The target was an acyl-CoA thioesterase from Acidobacteriota.

Target sequence: MFVNRKRILIEFGDCDPADIVFFANYFRWFDDCTTALFLAAGLPVRNLFKSYGVMGIPIVDARARFITPSTHGDELEVESRITELRKSSFVITHRFFRKGELTLEGQETRVWAAAHPTESNRMKAVPLPREVIEKLSQNAKPAGRKASRRGARSHH

Starting minibinder sequence: MRRLLELPLRDINKLLAAFLAKGIPVTVTFRLRSDSDDPESFEYDLGFVKISLESDDGKTKFDVEFSDDGFVVERKDFDGKEAFLDSLPALR

Backbone model:
Amino acid sequence: MFVNRKRILIEFGDCDPADIVFFANYFRWFDDCTTALFLAAGLPVRNLFKSYGVMGIPIVDARARFITPSTHGDELEVESRITELRKSSFVITHRFFRKGELTLEGQETRVWAAAHPTESNRMKAVPLPREVIEKLSQNAKPAGRKASRRGARSHH
Amino acid sequence: MRRLLELPLRDINKLLAAFLAKGIPVTVTFRLRSDSDDPESFEYDLGFVKISLESDDGKTKFDVEFSDDGFVVERKDFDGKEAFLDSLPALR
């Protein structure tokens, strides 16, 4: 499955008073990177979940191995890849680099989730739609709307 | 009276910063409670979250469970400096 890359500029508001990133912001950045990966796969999330009648793709398990700290003004390059794709769940691996050096290794497990039918504080993992699985399973990052083989086939 | 959910995250971040300043990597894990360890399980409990911290040298493990009623801090064996432990237990 393809690698998506995203840049994150660390801002003053992302840091604690000791001027290192508040660790919880990395988990927010996991979500940003997964959203960007979905967009790159042709699955813009804005209307995706509503069109399938689900709540979304909540994180049910995540881990981050922090290697070195980061501070405001640092720019992170994040490499994100789906490393496991199951019927109702998938795993995304994130690698954060500062100036080419690995600063954090991350992994998150997400589910395709519907509201629980009877209990309001619970949710239920349901099967991923076939077309979502097909788009997430791509081995090469999809070209832009025109840059596909279709665009080349259409007179380039 | 205080927002208990905010205090453990600050202490987790202080502990993280202290280990990284010593060149010791730290793993932080986030998990929703469910009826099964299998992510294909049908049901997840949105009101319960566990956050775990574990140092790469294996000497420190610290768990916090958050629920609708607040949080519970569980501390495992610790060989680190007492200043870090004192800041974490004060939240119980």
């Amino acid at each position: 499955m393809f690698v998506n890359r995203k840049r994150i500029l660390i801002e003053f508001g992302d840091c604690d008073p000791a001027d290192i990133v508040f660790f919880a912001n990395y988990f927010r950045w996991f979500d940003d990177c997964t959203t960007a990966l979905f967009l790159a796969a042709g699955l813009p999330v804005r209307n995706l979940f509503k069109s399938y009648g689900v709540m979304g793709i909540p994180i049910v398990d995540a881990r981050a191995r922090f290697i070195t700290p980061s501070t405001h003004g640092d720019e992170l390059e994040v490499e994100s890849r789906i490393t496991e794709l199951r019927k109702s769940s998938f795993v995304i691996t994130h690698r954060f680099f500062r100036k080419g050096e690995l600063t954090l290794e991350g992994q998150e497990t997400r589910v395709w989730a519907a509201a629980h039918p009877t209990e309001s504080n619970r949710m239920k993992a349901v099967p991923l739609p076939r077309e979502v699985i097909e788009k997430l399973s791509q081995n090469a990052k999809p070209a832009g709307r025109k840059a596909s083989r279709r665009g080349a086939r259409s007179h380039h | 009276m205080r927002r208990l959910l905010e205090l453990p995250l600050r202490d987790i971040n202080k502990l993280l910063a202290a280990f990284l300043a010593k060149g010791i990597p730290v793993t932080v894990t986030f998990r929703l409670r469910s009826d099964s360890d299998d992510p294909e399980s049908f049901e997840y409990d949105l009101g319960f979250v566990k956050i775990s911290l574990e140092s790469d040298d294996g000497k420190t493990k610290f768990d916090v469970e958050f629920s609708d009623d607040g949080f519970v801090v569980e501390r495992k064996d610790f060989d680190g400096k007492e200043a870090f432990l004192d800041s974490l237990p004060a939240l119980r």

All structures and outcomes here were computed, with no binding measurements to back them up.

The first variant combined E40D with Y44F and underperformed the starting design in silico. In a binder loop, the shorter Asp40 still hydrogen-bonded to the backbone of target Ser88 and Ser89, but lost Glu40's salt bridge to target Arg86. On the binder's second strand, Phe44 kept the tyrosine's contacts with target Val60, Val111 and Met123 and added Pro58, while binder Glu43 lost its salt bridge to target Arg122. The missing charge pairs may have mattered, though neither edit could be singled out. The starting design remained the running best.

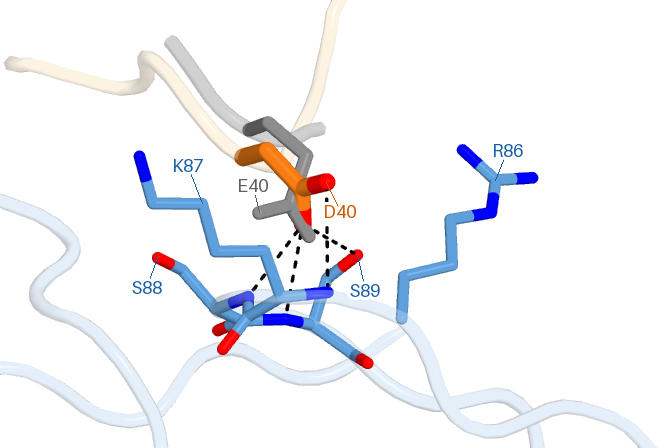
E40D beside target Arg86, Lys87, Ser88 and Ser89, with the old side chain gray, the new one orange and target residues blue. Here and below, any dashes link polar atoms that lie close in one sampled model; the discussion ignores those that don't recur across predictions.

V26W, on the binder's first strand, was predicted to destabilize the complex severely. Valine and tryptophan made the same backbone hydrogen bond with target Phe66, and no contact was lost, so the contacts did not explain the drop. Possibly the bulky indole was hard to accommodate in the binder's fold.

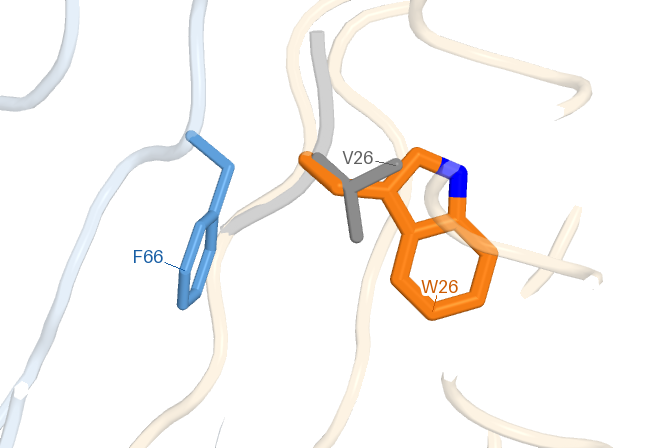
V26W beside target Phe66.

F42M was predicted to boost binding and became the running best. This binder loop position held target Ala125 through a backbone hydrogen bond both before and after, and binder Pro39 lost its contact with target Thr109. Nothing there accounted for the gain, but the aromatic ring appeared dispensable.

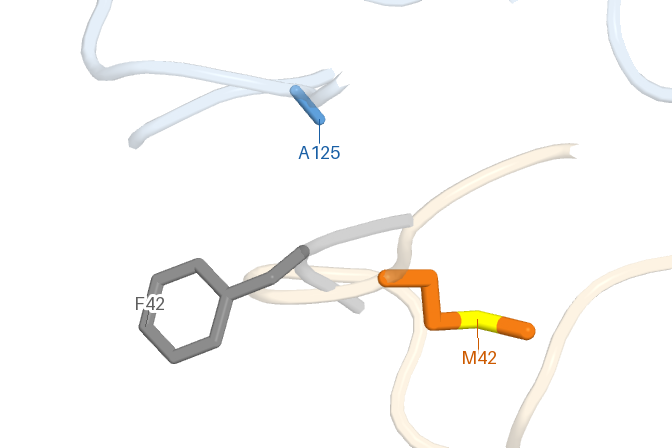
F42M beside target Ala125.

E40D together with M42G was superior by the score, and both edits were carried forward. In the Met42 design, Glu40 had lacked a salt bridge to target Arg86. Asp40 formed one and extended its hydrogen bonding along the backbone of target Lys87, Ser88 and Ser89, a loop whose amide groups could suit a carboxylate. Gly42 kept the backbone bond to target Ala125, while binder Asp35 lost its salt bridge to target Arg122. Glycine's flexibility may have helped seat the aspartate, which would fit the different result when E40D sat near Phe42.

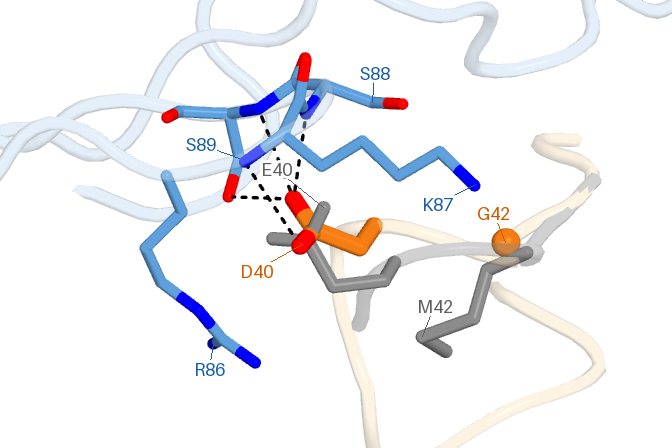
E40D and M42G with target Arg86, Lys87, Ser88 and Ser89.

Pairing Y44F with D56E left predicted binding about level, and the running best stood. Phe44 lay against target Val60, Val111 and Met123 just as tyrosine had, suggesting that the hydroxyl added little. In a binder loop, Glu56 preserved the aspartate's salt bridge to target Arg65.

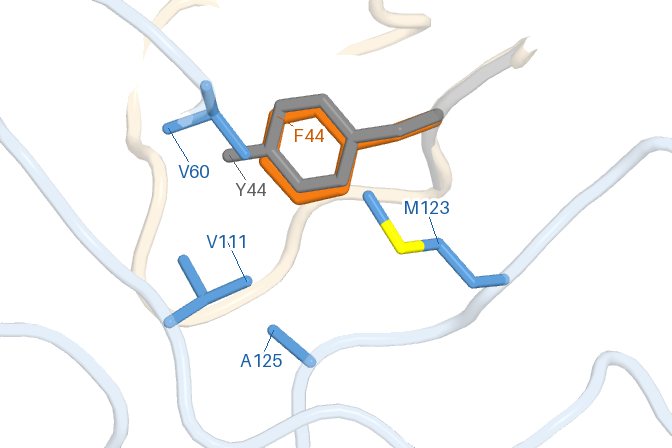
Y44F among target Val60, Val111, Met123 and Ala125.

A variant carrying D40L and L46F was predicted to diminish binding sharply. Leucine, with no charge or side-chain hydrogen bonding, gave up the whole network that Asp40 had made with target Arg86 through Ser89, and binder Asp38 also lost its salt bridge to Arg86. In another binder loop, Phe46 kept leucine's contacts with target Asn121 and Met123 and added Met55 and Arg122. D40L therefore seemed the likelier cause, although it was not tested alone.

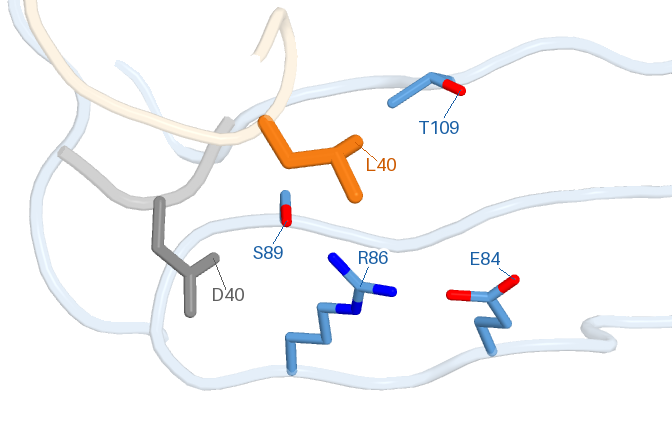
D40L near target Glu84, Arg86, Ser89 and Thr109, with the old binder laid onto the new pose.

L32K plus Y44A proved inferior by the score. Both binder strand positions kept their backbone hydrogen bonds, but Lys32 no longer nestled against target Val60 as leucine had, and Ala44 lost Val60 and Val111, retaining only Met123. Stripping nonpolar cover from this hydrophobic patch of the target was the probable cost.

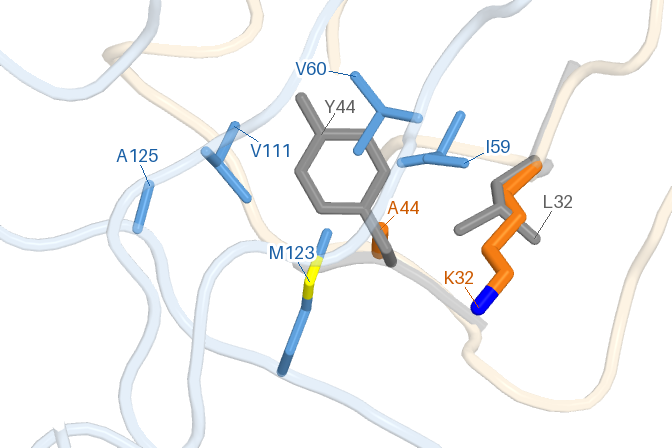
Y44A and L32K with target Ile59, Val60, Val111, Met123 and Ala125.

L7A with V28I was predicted to stabilize the complex, and this variant became the running best. Binder position 7, in the first helix, had no lasting target contact with either residue. On the first strand, Ile28 kept valine's backbone bond to target Ala64 and its place against Phe23, Phe27 and Phe66, while binder Leu16 gained contact with target Ile20. The extra carbon may have filled the aromatic cluster more snugly, though a contribution from L7A could not be excluded.

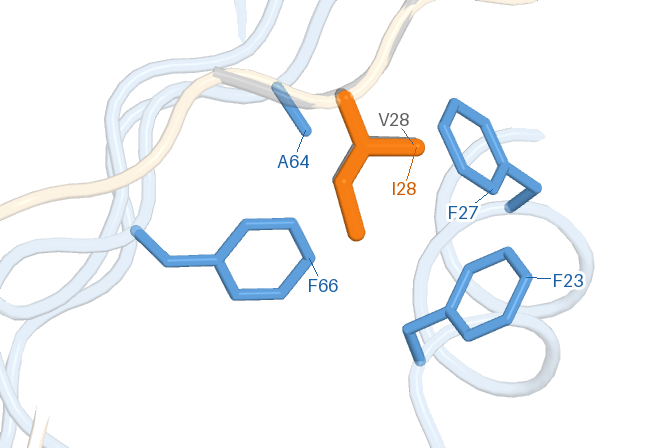
V28I among target Phe23, Phe27, Ala64 and Phe66.

N13Q, in the binder's first helix, made no appreciable difference in silico. Glutamine retained asparagine's hydrogen bonds to target Asp16 and the Phe23 backbone, and also reached the Val21 backbone. However, binder Leu16 and Ala17 lost touch with target Ile20, perhaps offsetting that gain. The edit was not kept.

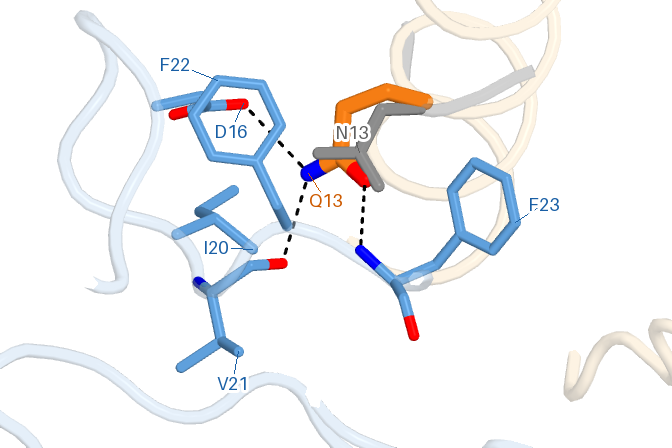
N13Q with target Asp16, Ile20, Val21, Phe22 and Phe23.

I24V roughly tied with the running best by the score and was set aside. Neither side chain at this binder loop position engaged the target consistently, and the interface was unchanged.

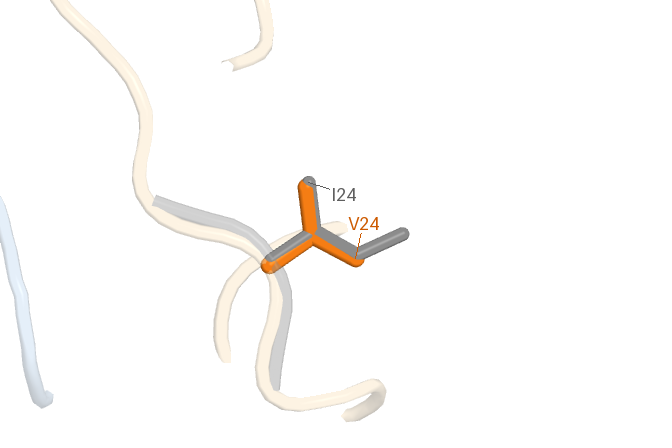
I24V, with no target residue near enough to be drawn.

Y44V and L91Y together were predicted to destabilize the complex. Val44 kept the backbone bond to target Met123 and still touched Val60, but lost the ring's packing against Val111 and Met123. Binder loop position 91 stayed off the interface before and after. As with alanine, the inference was that a small side chain at 44 could not span the patch.

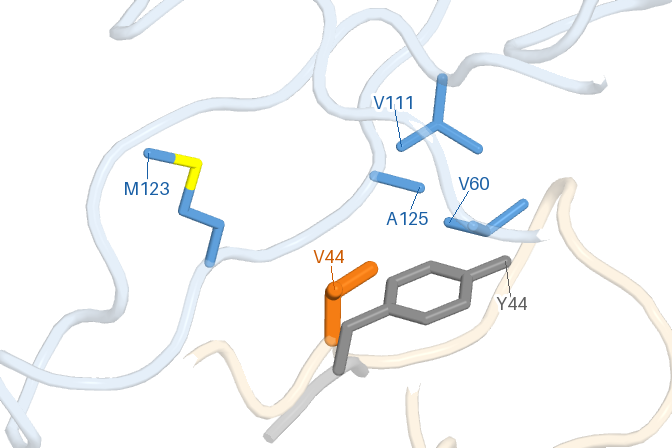
Y44V among target Val60, Val111, Met123 and Ala125.

Combining N13Q with V26A had little effect on predicted binding, so neither edit was adopted. Gln13 again added a hydrogen bond to the backbone of target Val21, and binder Leu16 again lost target Ile20. Ala26 maintained valine's backbone pairing with target Phe66.

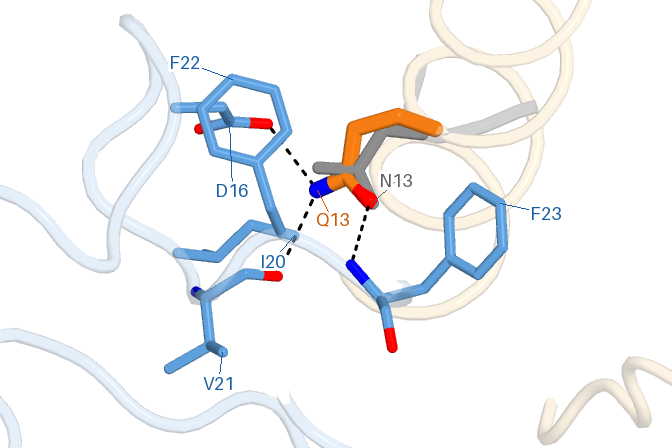
N13Q near target Asp16 and Ile20 through Phe23.

V26A alone performed about as well as the running best in silico and did not replace it. The backbone bond to target Phe66 survived, although binder Leu16 lost contact with target Ile20. Position 26 seemed to bind through its main chain, tolerating a smaller side chain far better than tryptophan.

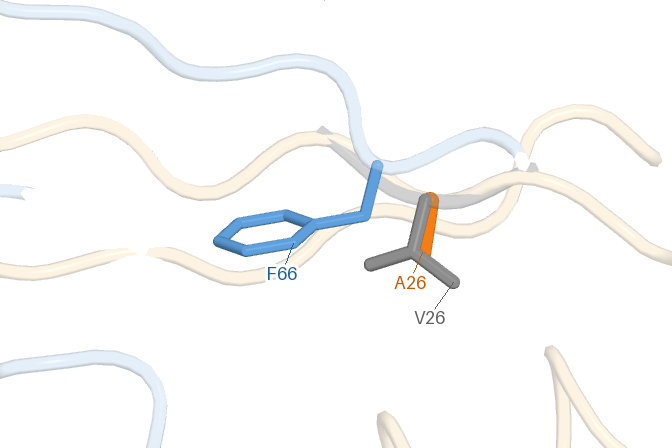
V26A beside target Phe66.

With F30V, on the binder's first strand, the predicted stability of the complex hardly moved. The backbone bond to target Ala62 persisted, and the side chain traded contact with target Ile59 for Phe27. One hydrophobic contact apparently stood in for another, and the running best kept Phe30.

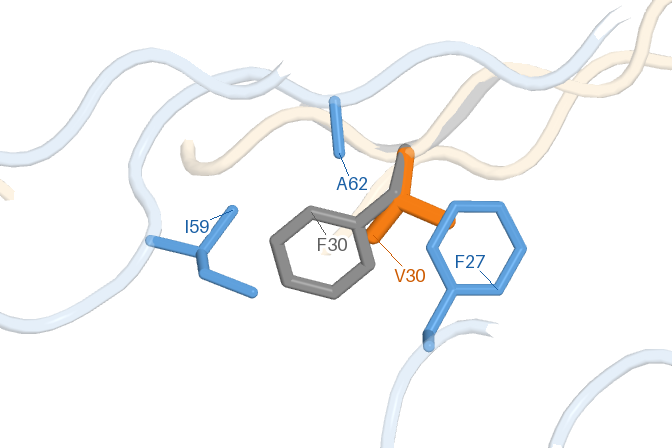
F30V with target Phe27, Ile59 and Ala62.

The variant with I12S and E43T underperformed in silico. In the binder's helix, Ser12 still touched target Phe23 but offered the ring much less nonpolar surface than isoleucine. On the second strand, Thr43 merely rested against target Arg122, where glutamate had formed a salt bridge and also contacted Lys124. Either change could have been responsible.

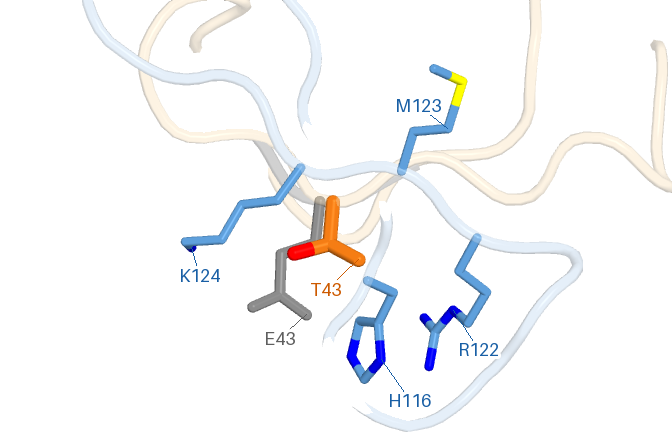
E43T with target His116, Arg122, Met123 and Lys124.

N13Q plus F30V came out about even by the score, leaving the running best in place. Gln13 added its bond to the backbone of target Val21, and Val30 exchanged target Ile59 for Phe27. Meanwhile the binder's helix lost contacts with target Ile20 and Thr68, so gains and losses may have cancelled.

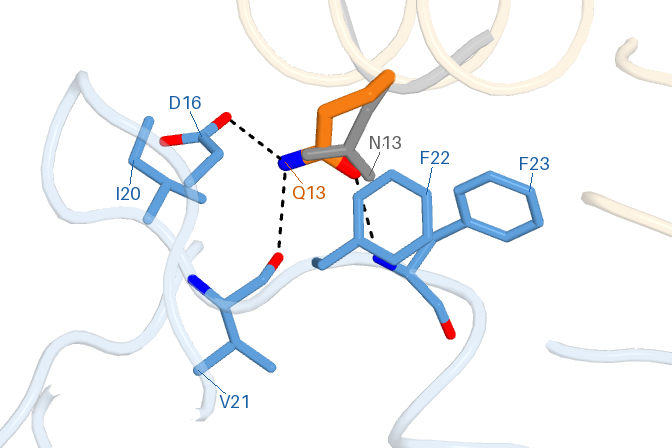
N13Q alongside target Asp16, Ile20, Val21, Phe22 and Phe23.

N13Q with K81R was predicted neither to boost nor to diminish binding noticeably. Binder loop position 81 made no persistent target contact as lysine or arginine. Gln13 gained the bond to target Val21 while binder Leu16 and Ala17 lost target Ile20, the same trade seen with N13Q alone.

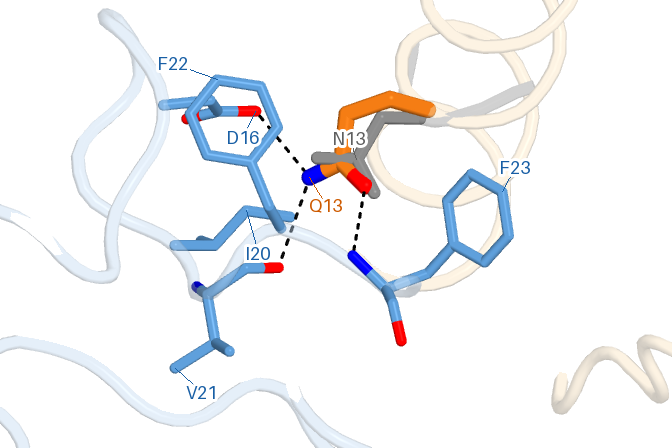
N13Q facing target Asp16 and Ile20 through Phe23.

The overall best was the variant that added L7A and V28I. It differed from the start by L7A, V28I, E40D and F42G, was far superior to it by the score, and had a confidently predicted interface.

Final sequence: MRRLLEAPLRDINKLLAAFLAKGIPVTITFRLRSDSDDPDSGEYDLGFVKISLESDDGKTKFDVEFSDDGFVVERKDFDGKEAFLDSLPALR

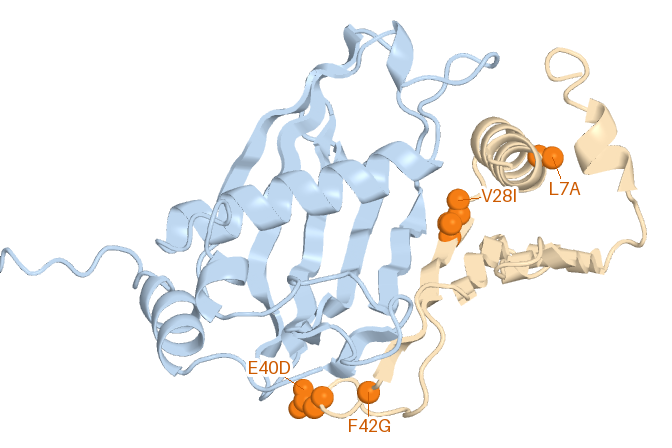
The final complex, with the target pale blue, the binder pale orange and side chains that differ from the start as orange spheres.

The predictions favored a binder that paired backbone to backbone with the target, using positions 26, 28, 30 and 32 along target Phe66, Ala64, Ala62 and Val60, and positions 42, 44 and 46 along target Ala125, Met123 and Asn121. On that frame, they favored a branched hydrophobic residue at binder 28, isoleucine in the best design, against target Phe23, Phe27 and Phe66. An aromatic ring at binder 44 covered target Val60, Val111 and Met123, supported by leucine at 32. The binder's helix supplied nonpolar side chains at 12, 16 and 20, and either amide at 13 served for target Asp16.

Among polar contacts, the predictions favored a carboxylate at binder 40 for the target's Arg86 to Ser89 loop, best as aspartate with glycine at 42. The best design also retained acids at 38, 43 and 56, facing target Arg86, Arg122 and Arg65. Tryptophan at binder 26 was the clearest thing to avoid. On the less certain evidence of paired edits, the predictions also disfavored leucine at 40, small residues at 44, lysine at 32, serine at 12 and loss of the charge at 43.